# Nanobody swaps against a bacterial anti-sigma factor antagonist

Target, a bacterial anti-sigma factor antagonist: MQASILNEAGKAVIKLVGRFDFNTHREFRGSYEPLVSDTSVRSVVVDFSGVDYLDSSALGMLLMLRDKLGGANKEVALTGVRGNVKQVLDIANFGKLFQIS

Starting nanobody, numbered sequentially along the chain: EVQLVESGGGLVQPGGSLTLSCAASGFTFSKYAMAWYRQAPGKKRELVAGILSDGSSEYMDSVKGRFTISRDNAKNSVYLQMNSLRAEDTAVYYCATNLRRLYGGWYAIFEPDLWGQGTLVTVSS

This is the structural model for those sequences.
Amino acid sequence: MQASILNEAGKAVIKLVGRFDFNTHREFRGSYEPLVSDTSVRSVVVDFSGVDYLDSSALGMLLMLRDKLGGANKEVALTGVRGNVKQVLDIANFGKLFQIS
Amino acid sequence: EVQLVESGGGLVQPGGSLTLSCAASGFTFSKYAMAWYRQAPGKKRELVAGILSDGSSEYMDSVKGRFTISRDNAKNSVYLQMNSLRAEDTAVYYCATNLRRLYGGWYAIFEPDLWGQGTLVTVSS
Repeated sequence: MQASILNEAGKAVIKLVGRFDFNTHREFRGSYEPLVSDTSVRSVVVDFSGVDYLDSSALGMLLMLRDKLGGANKEVALTGVRGNVKQVLDIANFGKLFQIS
Repeated sequence: EVQLVESGGGLVQPGGSLTLSCAASGFTFSKYAMAWYRQAPGKKRELVAGILSDGSSEYMDSVKGRFTISRDNAKNSVYLQMNSLRAEDTAVYYCATNLRRLYGGWYAIFEPDLWGQGTLVTVSS
């Protein structure tokens, strides 16, 4: 899995490409952790449009991201949710935890 | 007192097997996710495998198919069965959990706050 970040006017977009699973925990954490303390960032969006697989441990990683960024008063949303990713997030009822588009 | 104590490390030949054990005390073990991490000389500590309170488990790709994590809640213990060992598996192995995350699931495995002292595994001919 590769993660890339674009920051535009206080909105940071983390674009994920590949498999989002247990193996990716370090790279995923590295993508958002600097944003927690970045005072120029007011909101973060995780873009799943390049993700072809997501396991249950990835759900835990998303909860970590929500907890850390929320503790820093930043809004968090998920985008590009379709196919298998949408099915997994729907079963886990993540629409109650995140704004998903 | 709250602690995790690893055992079962040692010297083993490539292709060999070892079983690591981790005994937990001082907290309600059955409610916590448990992880095995390892640290090779000069390297960062890395996640190896994790197991949730319900027995669900996951593995890093480097060990998948060779290692099996398991737990015995009656004995307050978590285990790592290591088969087909390779030189790159040489490391100090640590048992870990996050005591601030009761029923914390995978979150507890990714951000541990309680560690054992470690047990050394050496894979060498």

All structures and rankings were computed predictions, not measurements.

## Design 1: K31S, Y32N

Binder Lys31 and Tyr32, in CDR1, had no steady contact with the target. With serine and asparagine there, the design ranked better and became the incumbent.

Neither new residue made steady contact. Elsewhere, binder Tyr103 settled against target Leu63 and Asp67. Binder Arg101 lost its salt bridge to Asp67, and binder Tyr107 and Glu111 stopped packing against target Asp67 and Arg29, respectively. The swaps may have acted indirectly by repositioning CDR3.

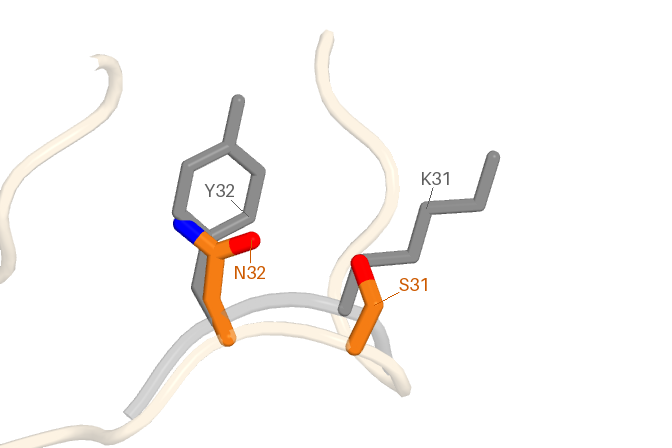
K31S and Y32N, with old side chains gray and new ones orange; target residues, blue in close-ups, are too distant to appear. Throughout, dashed lines are the polar contacts of just the one model drawn; a bond that most other predictions lack is treated as absent in the text.

## Design 2: W106Y, E111D

In CDR3, Trp106 lay against target Phe22, Ser56 and Ser57 and hydrogen-bonded to Ser56. Binder Glu111 formed salt bridges with target Arg29 and Lys68 and touched Met64. The design ranked better, and both swaps were carried forward.

Tyr106 rested on target Ser57 and Gly60, while Asp111 kept both bridges and packed against Arg29. A smaller ring may have suited the helix surface at Gly60, though neither swap was tested alone.

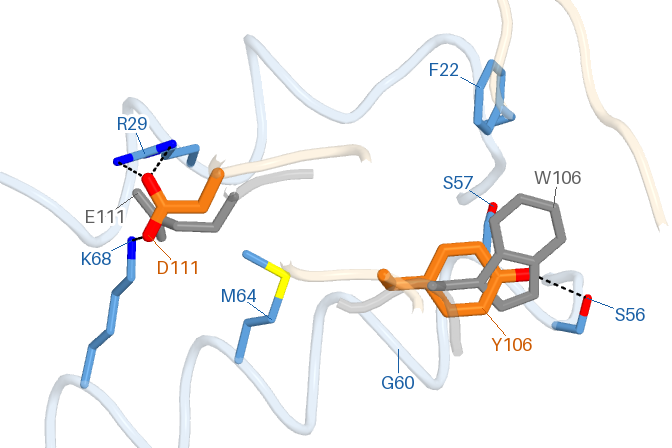
W106Y and E111D among target Phe22, Arg29, Ser56, Ser57, Gly60, Met64 and Lys68.

## Design 3: Y106F, F110A

Binder Tyr106 touched target Ser57 and Gly60. Phe110, also in CDR3, nestled among target Phe22, His25, Ser57, Met61 and Met64, with a backbone hydrogen bond to Arg29. This pair ranked far worse than the incumbent.

No reliable binding pose emerged. Alanine probably left that largely hydrophobic patch unfilled, although losing the hydroxyl at 106 could have contributed.

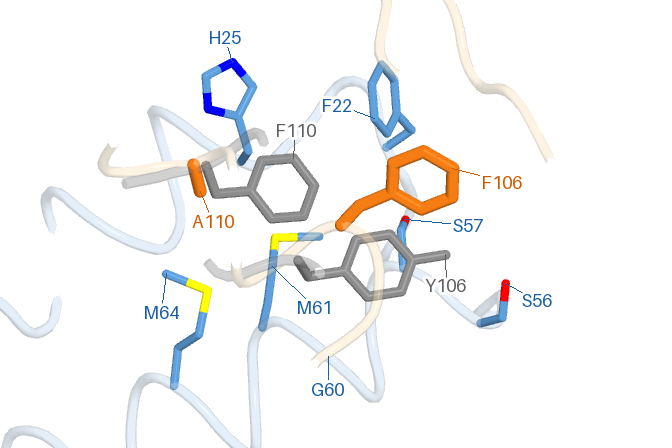
Y106F and F110A overlaid on the earlier pose, near target Phe22, His25, Ser57, Met61 and Met64.

## Design 4: E58M, Y106W

Glu58, in CDR2, touched target Phe22 near the like-charged Asp55, while binder Tyr106 covered target Ser57 and Gly60. The ranking was about the same, so the incumbent stayed.

Met58 kept the Phe22 contact, and Trp106 spread across target Ser56, Ser57, Gly60 and Met64. Removing the repulsion and enlarging the ring brought no net gain; the effects may have been small or opposed.

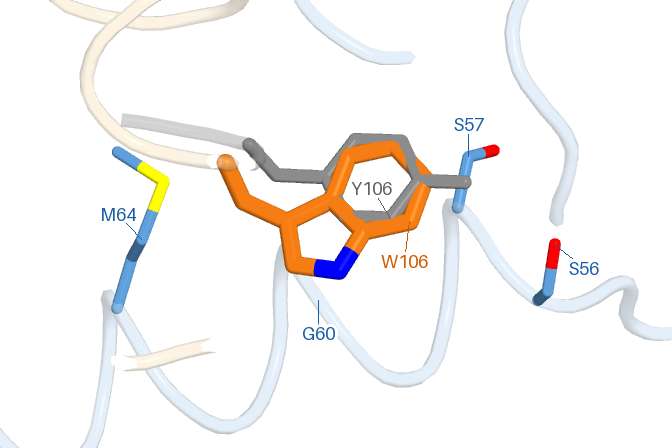
Y106W beside target Ser56, Ser57, Gly60 and Met64.

## Design 5: Y107A, D111Y

CDR3's Tyr107 lay along target Met64, Asp67 and Lys68, hydrogen-bonding to Asp67. Binder Asp111 bridged target Arg29 and Lys68. Swapping both gave a design that ranked worse.

Ala107 only grazed Met64. Tyr111 packed against target Arg29 and Met64 and hydrogen-bonded to target Tyr32, which apparently did not repay the loss of the ring at 107 and the salt bridges.

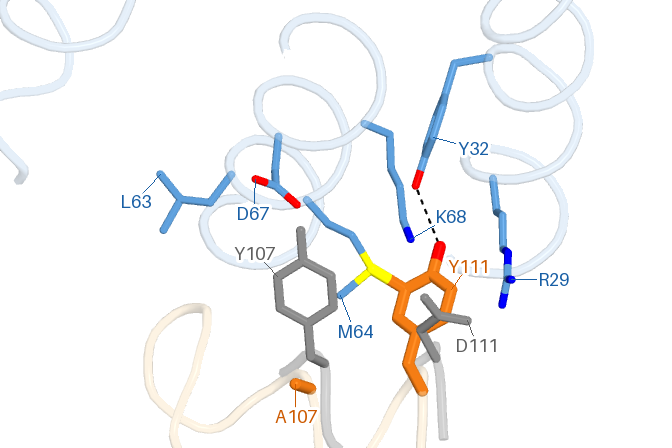
Y107A and D111Y with target Arg29, Tyr32, Met64, Asp67 and Lys68.

## Design 6: Y107L, F110Y

Binder Tyr107 hydrogen-bonded to target Asp67, and binder Phe110 occupied the patch around target Met61. The result ranked far worse.

The nanobody could not be placed confidently. Leucine cannot supply that hydrogen bond, and a hydroxyl at 110 may have been costly to bury.

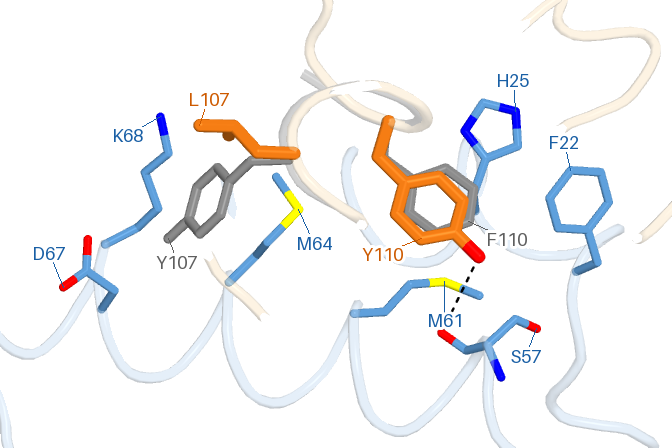
Y107L and F110Y near target Phe22, His25, Met61, Met64 and Asp67.

## Design 7: Y59W, R101K

Tyr59, in CDR2, only brushed target Phe22 and Asn23. Arg101, in CDR3, had regained its salt bridge to target Asp67 in the incumbent. These swaps ranked far worse.

Trp59 remained peripheral, and Lys101 held no steady contact. The lost bridge is an incomplete explanation, since Design 1 improved without it. Tryptophan's bulk may also have disturbed the nanobody.

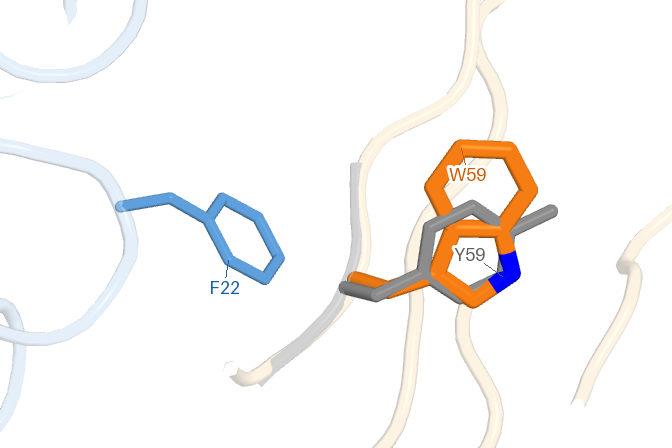
Y59W beside target Phe22.

## Design 8: Y107R, I109V

Binder Tyr107 contacted target Met64, Asp67 and Lys68, and its CDR3 neighbour Ile109 leaned on target Phe22. With arginine and valine, the design ranked far worse.

Its pose was uncertain. Arginine could in principle pair with Asp67 but may have been repelled by Lys68, while valine offered less reach toward Phe22.

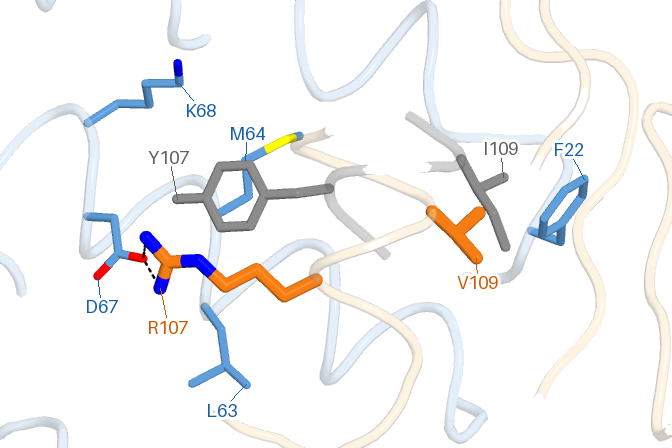
Y107R and I109V with target Phe22, Leu63, Met64, Asp67 and Lys68.

## Design 9: I109M, F110N

Binder Ile109 and Phe110 both pressed against target Phe22. Their replacements ranked far worse.

No dependable complex was predicted. Small, polar asparagine was probably a poor match for the hydrophobic patch, though methionine's share could not be separated.

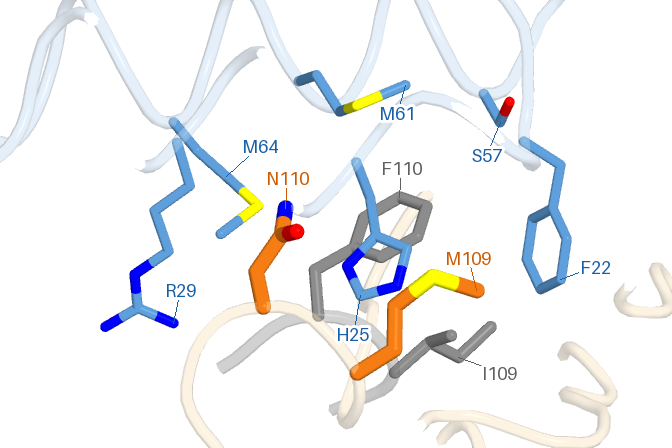
I109M and F110N overlaid on the earlier pose, near target Phe22, His25, Met61 and Met64.

## Design 10: E58L, Y107F

Binder Glu58 sat by target Phe22 and Asp55, and binder Tyr107 donated a hydrogen bond to target Asp67. The design ranked far worse.

There was no trustworthy pose to inspect. Phenylalanine keeps the ring, so the missing hydroxyl may have mattered. Alternatively, branched leucine may have fitted position 58 less well than flexible methionine had.

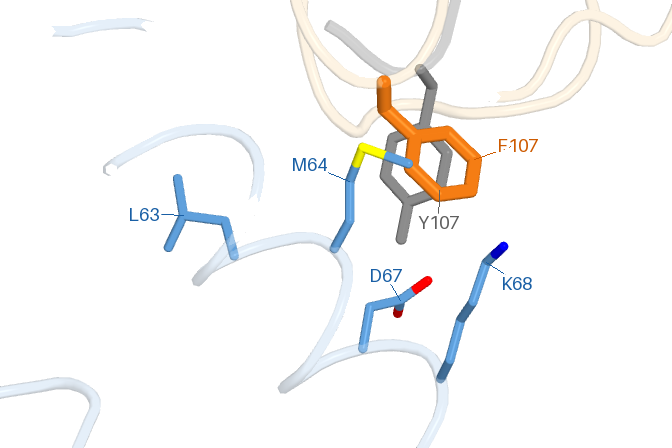
Y107F overlaid on the earlier pose, beside target Leu63, Met64, Asp67 and Lys68.

## Design 11: Y106N, Y107G

Binder Tyr106 and Tyr107 lined the target helix running from Ser57 to Lys68. Without them, the design ranked far worse.

The binding mode was unresolved. Removing both rings likely stripped away packing surface, and glycine may have loosened the loop.

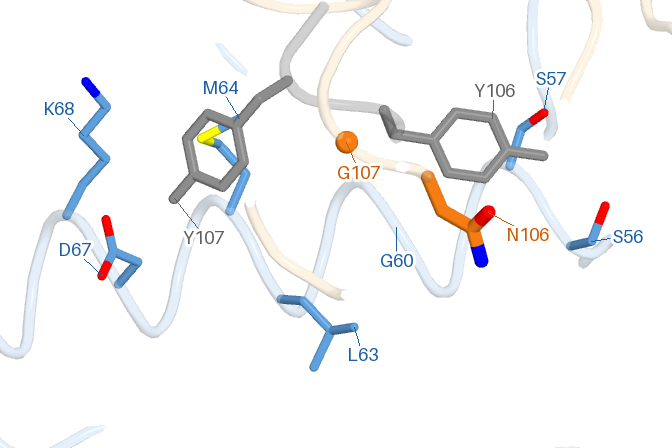
Y106N and Y107G along target Ser57, Gly60, Met64, Asp67 and Lys68.

## Design 12: L102G, D111E

Leu102, in CDR3, had no lasting target contact, while binder Asp111 paired with target Arg29 and Lys68. This design ranked better, replacing Design 2 as the incumbent.

Gly102 also lacked steady contact. The restored Glu111 kept both bridges and reached target Met64, despite approaching the like-charged Glu33. Its extra length may have helped, or glycine may have relaxed the loop.

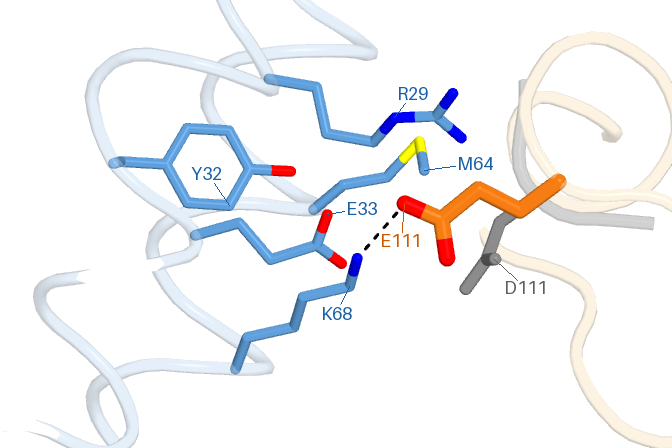
D111E among target Arg29, Tyr32, Glu33, Met64 and Lys68.

## Design 13: Y59W, F110Y

Binder Tyr59 skimmed target Phe22 and Asn23, and binder Phe110 filled the hydrophobic patch. Against the new incumbent, the pair ranked far worse.

No confident placement was found. Both swaps had appeared in earlier poorly ranked pairs, so an unwelcome hydroxyl at 110 remained plausible but unproven.

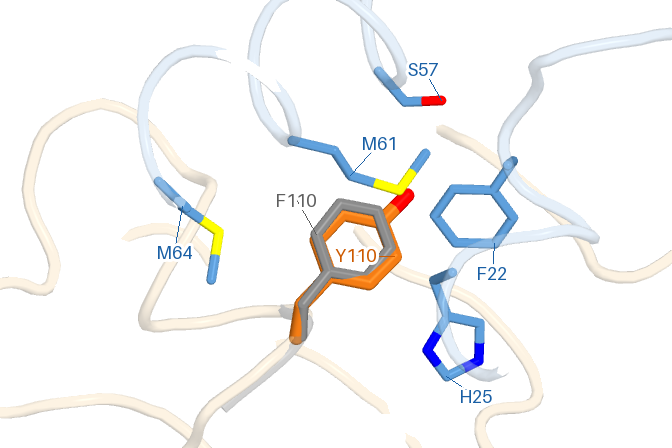
F110Y overlaid on the earlier pose, among target Phe22, His25, Ser57, Met61 and Met64.

## Design 14: F110Q, E111W

Binder Phe110 and Glu111 both touched target Met64, with Glu111 also bridging target Arg29 and Lys68. Glutamine and tryptophan here ranked far worse.

The prediction gave no clear pose, perhaps because hydrophobic packing and charge pairing were disrupted together.

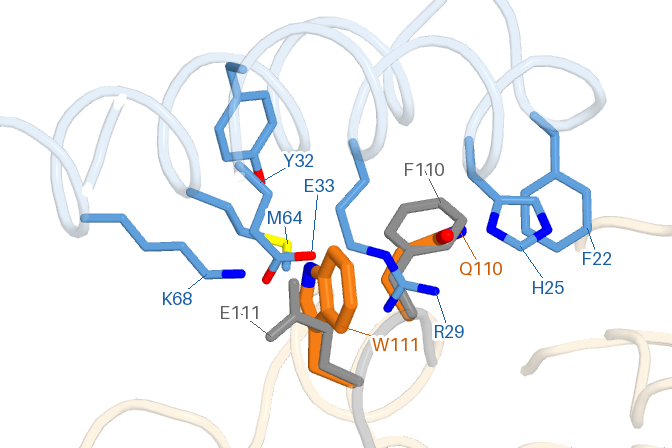
F110Q and E111W overlaid on the earlier pose, near target Phe22, His25, Arg29, Met64 and Lys68.

## Design 15: E58L, E111W

Binder Glu58 rested on target Phe22, and binder Glu111 engaged target Arg29, Met64 and Lys68. The design ranked far worse.

Its pose was unreliable even with Phe110 intact. Bulky, neutral tryptophan probably suited the two basic residues poorly, though Leu58 could also have been responsible.

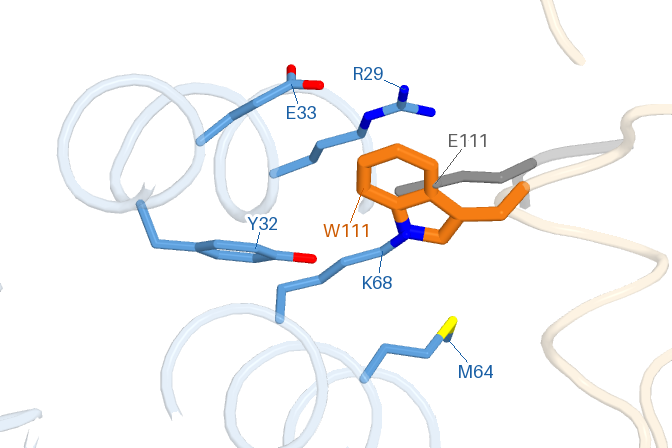
E111W with target Arg29, Tyr32, Glu33, Met64 and Lys68.

## Design 16: Y103D, E111A

In CDR3, Tyr103 packed against target Leu63 and Asp67 and hydrogen-bonded to the latter. Binder Glu111 bridged target Arg29 and Lys68. The swaps ranked far worse.

Asp103 made no steady contact, possibly repelled by Asp67, and Ala111 scarcely reached target Arg29 and Met64. Binder Tyr106 gained contact with target Phe22, while binder Tyr107 lost target Lys68. The missing ring and salt bridges may both have counted.

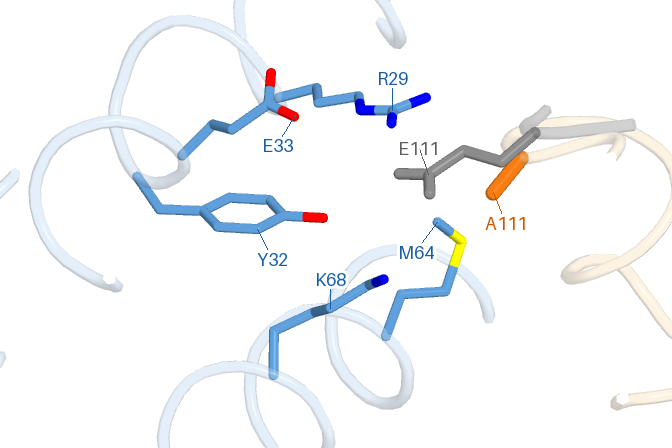
E111A near target Arg29, Tyr32, Glu33, Met64 and Lys68.

## Final sequence: K31S, Y32N, L102G, W106Y

Design 12 was the best overall and ranked far better than the start, with a moderately confident predicted interface.

Its sequence: EVQLVESGGGLVQPGGSLTLSCAASGFTFSSNAMAWYRQAPGKKRELVAGILSDGSSEYMDSVKGRFTISRDNAKNSVYLQMNSLRAEDTAVYYCATNLRRGYGGYYAIFEPDLWGQGTLVTVSS

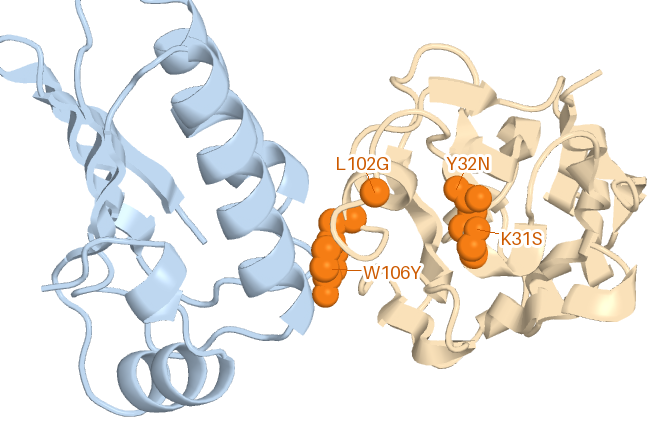
The whole final complex, target pale blue and binder pale orange, with side chains that differ from the start as orange spheres.

## What the predictions favored

CDR3 carried most of the modelled interface. The predictions favored phenylalanine at 110 against target Phe22, His25, Met61 and Met64, with binder Ile109 alongside. They favored tyrosines at 103, 106 and 107, offering rings to the target helix and hydrogen bonds to its Asp67 and Ser56 backbone. Position 111 did best with an acid, glutamate in the best design, between target Arg29 and Lys68.

Binder Arg101 paired with target Asp67. Binder Glu58 and the untested framework residues Arg45, Leu47, Met60 and Asp61 covered the target stretch from Phe22 to Arg26. Smaller residues at binder positions 31, 32 and 102 accompanied gains without steady contact.

Because swaps came in pairs, the cautions are inferences. The predictions disfavored replacing binder Phe110 or Tyr107, even conservatively, and removing the acid at 111. Designs carrying Y59W, E58L or an aspartate at 103 also ranked far worse.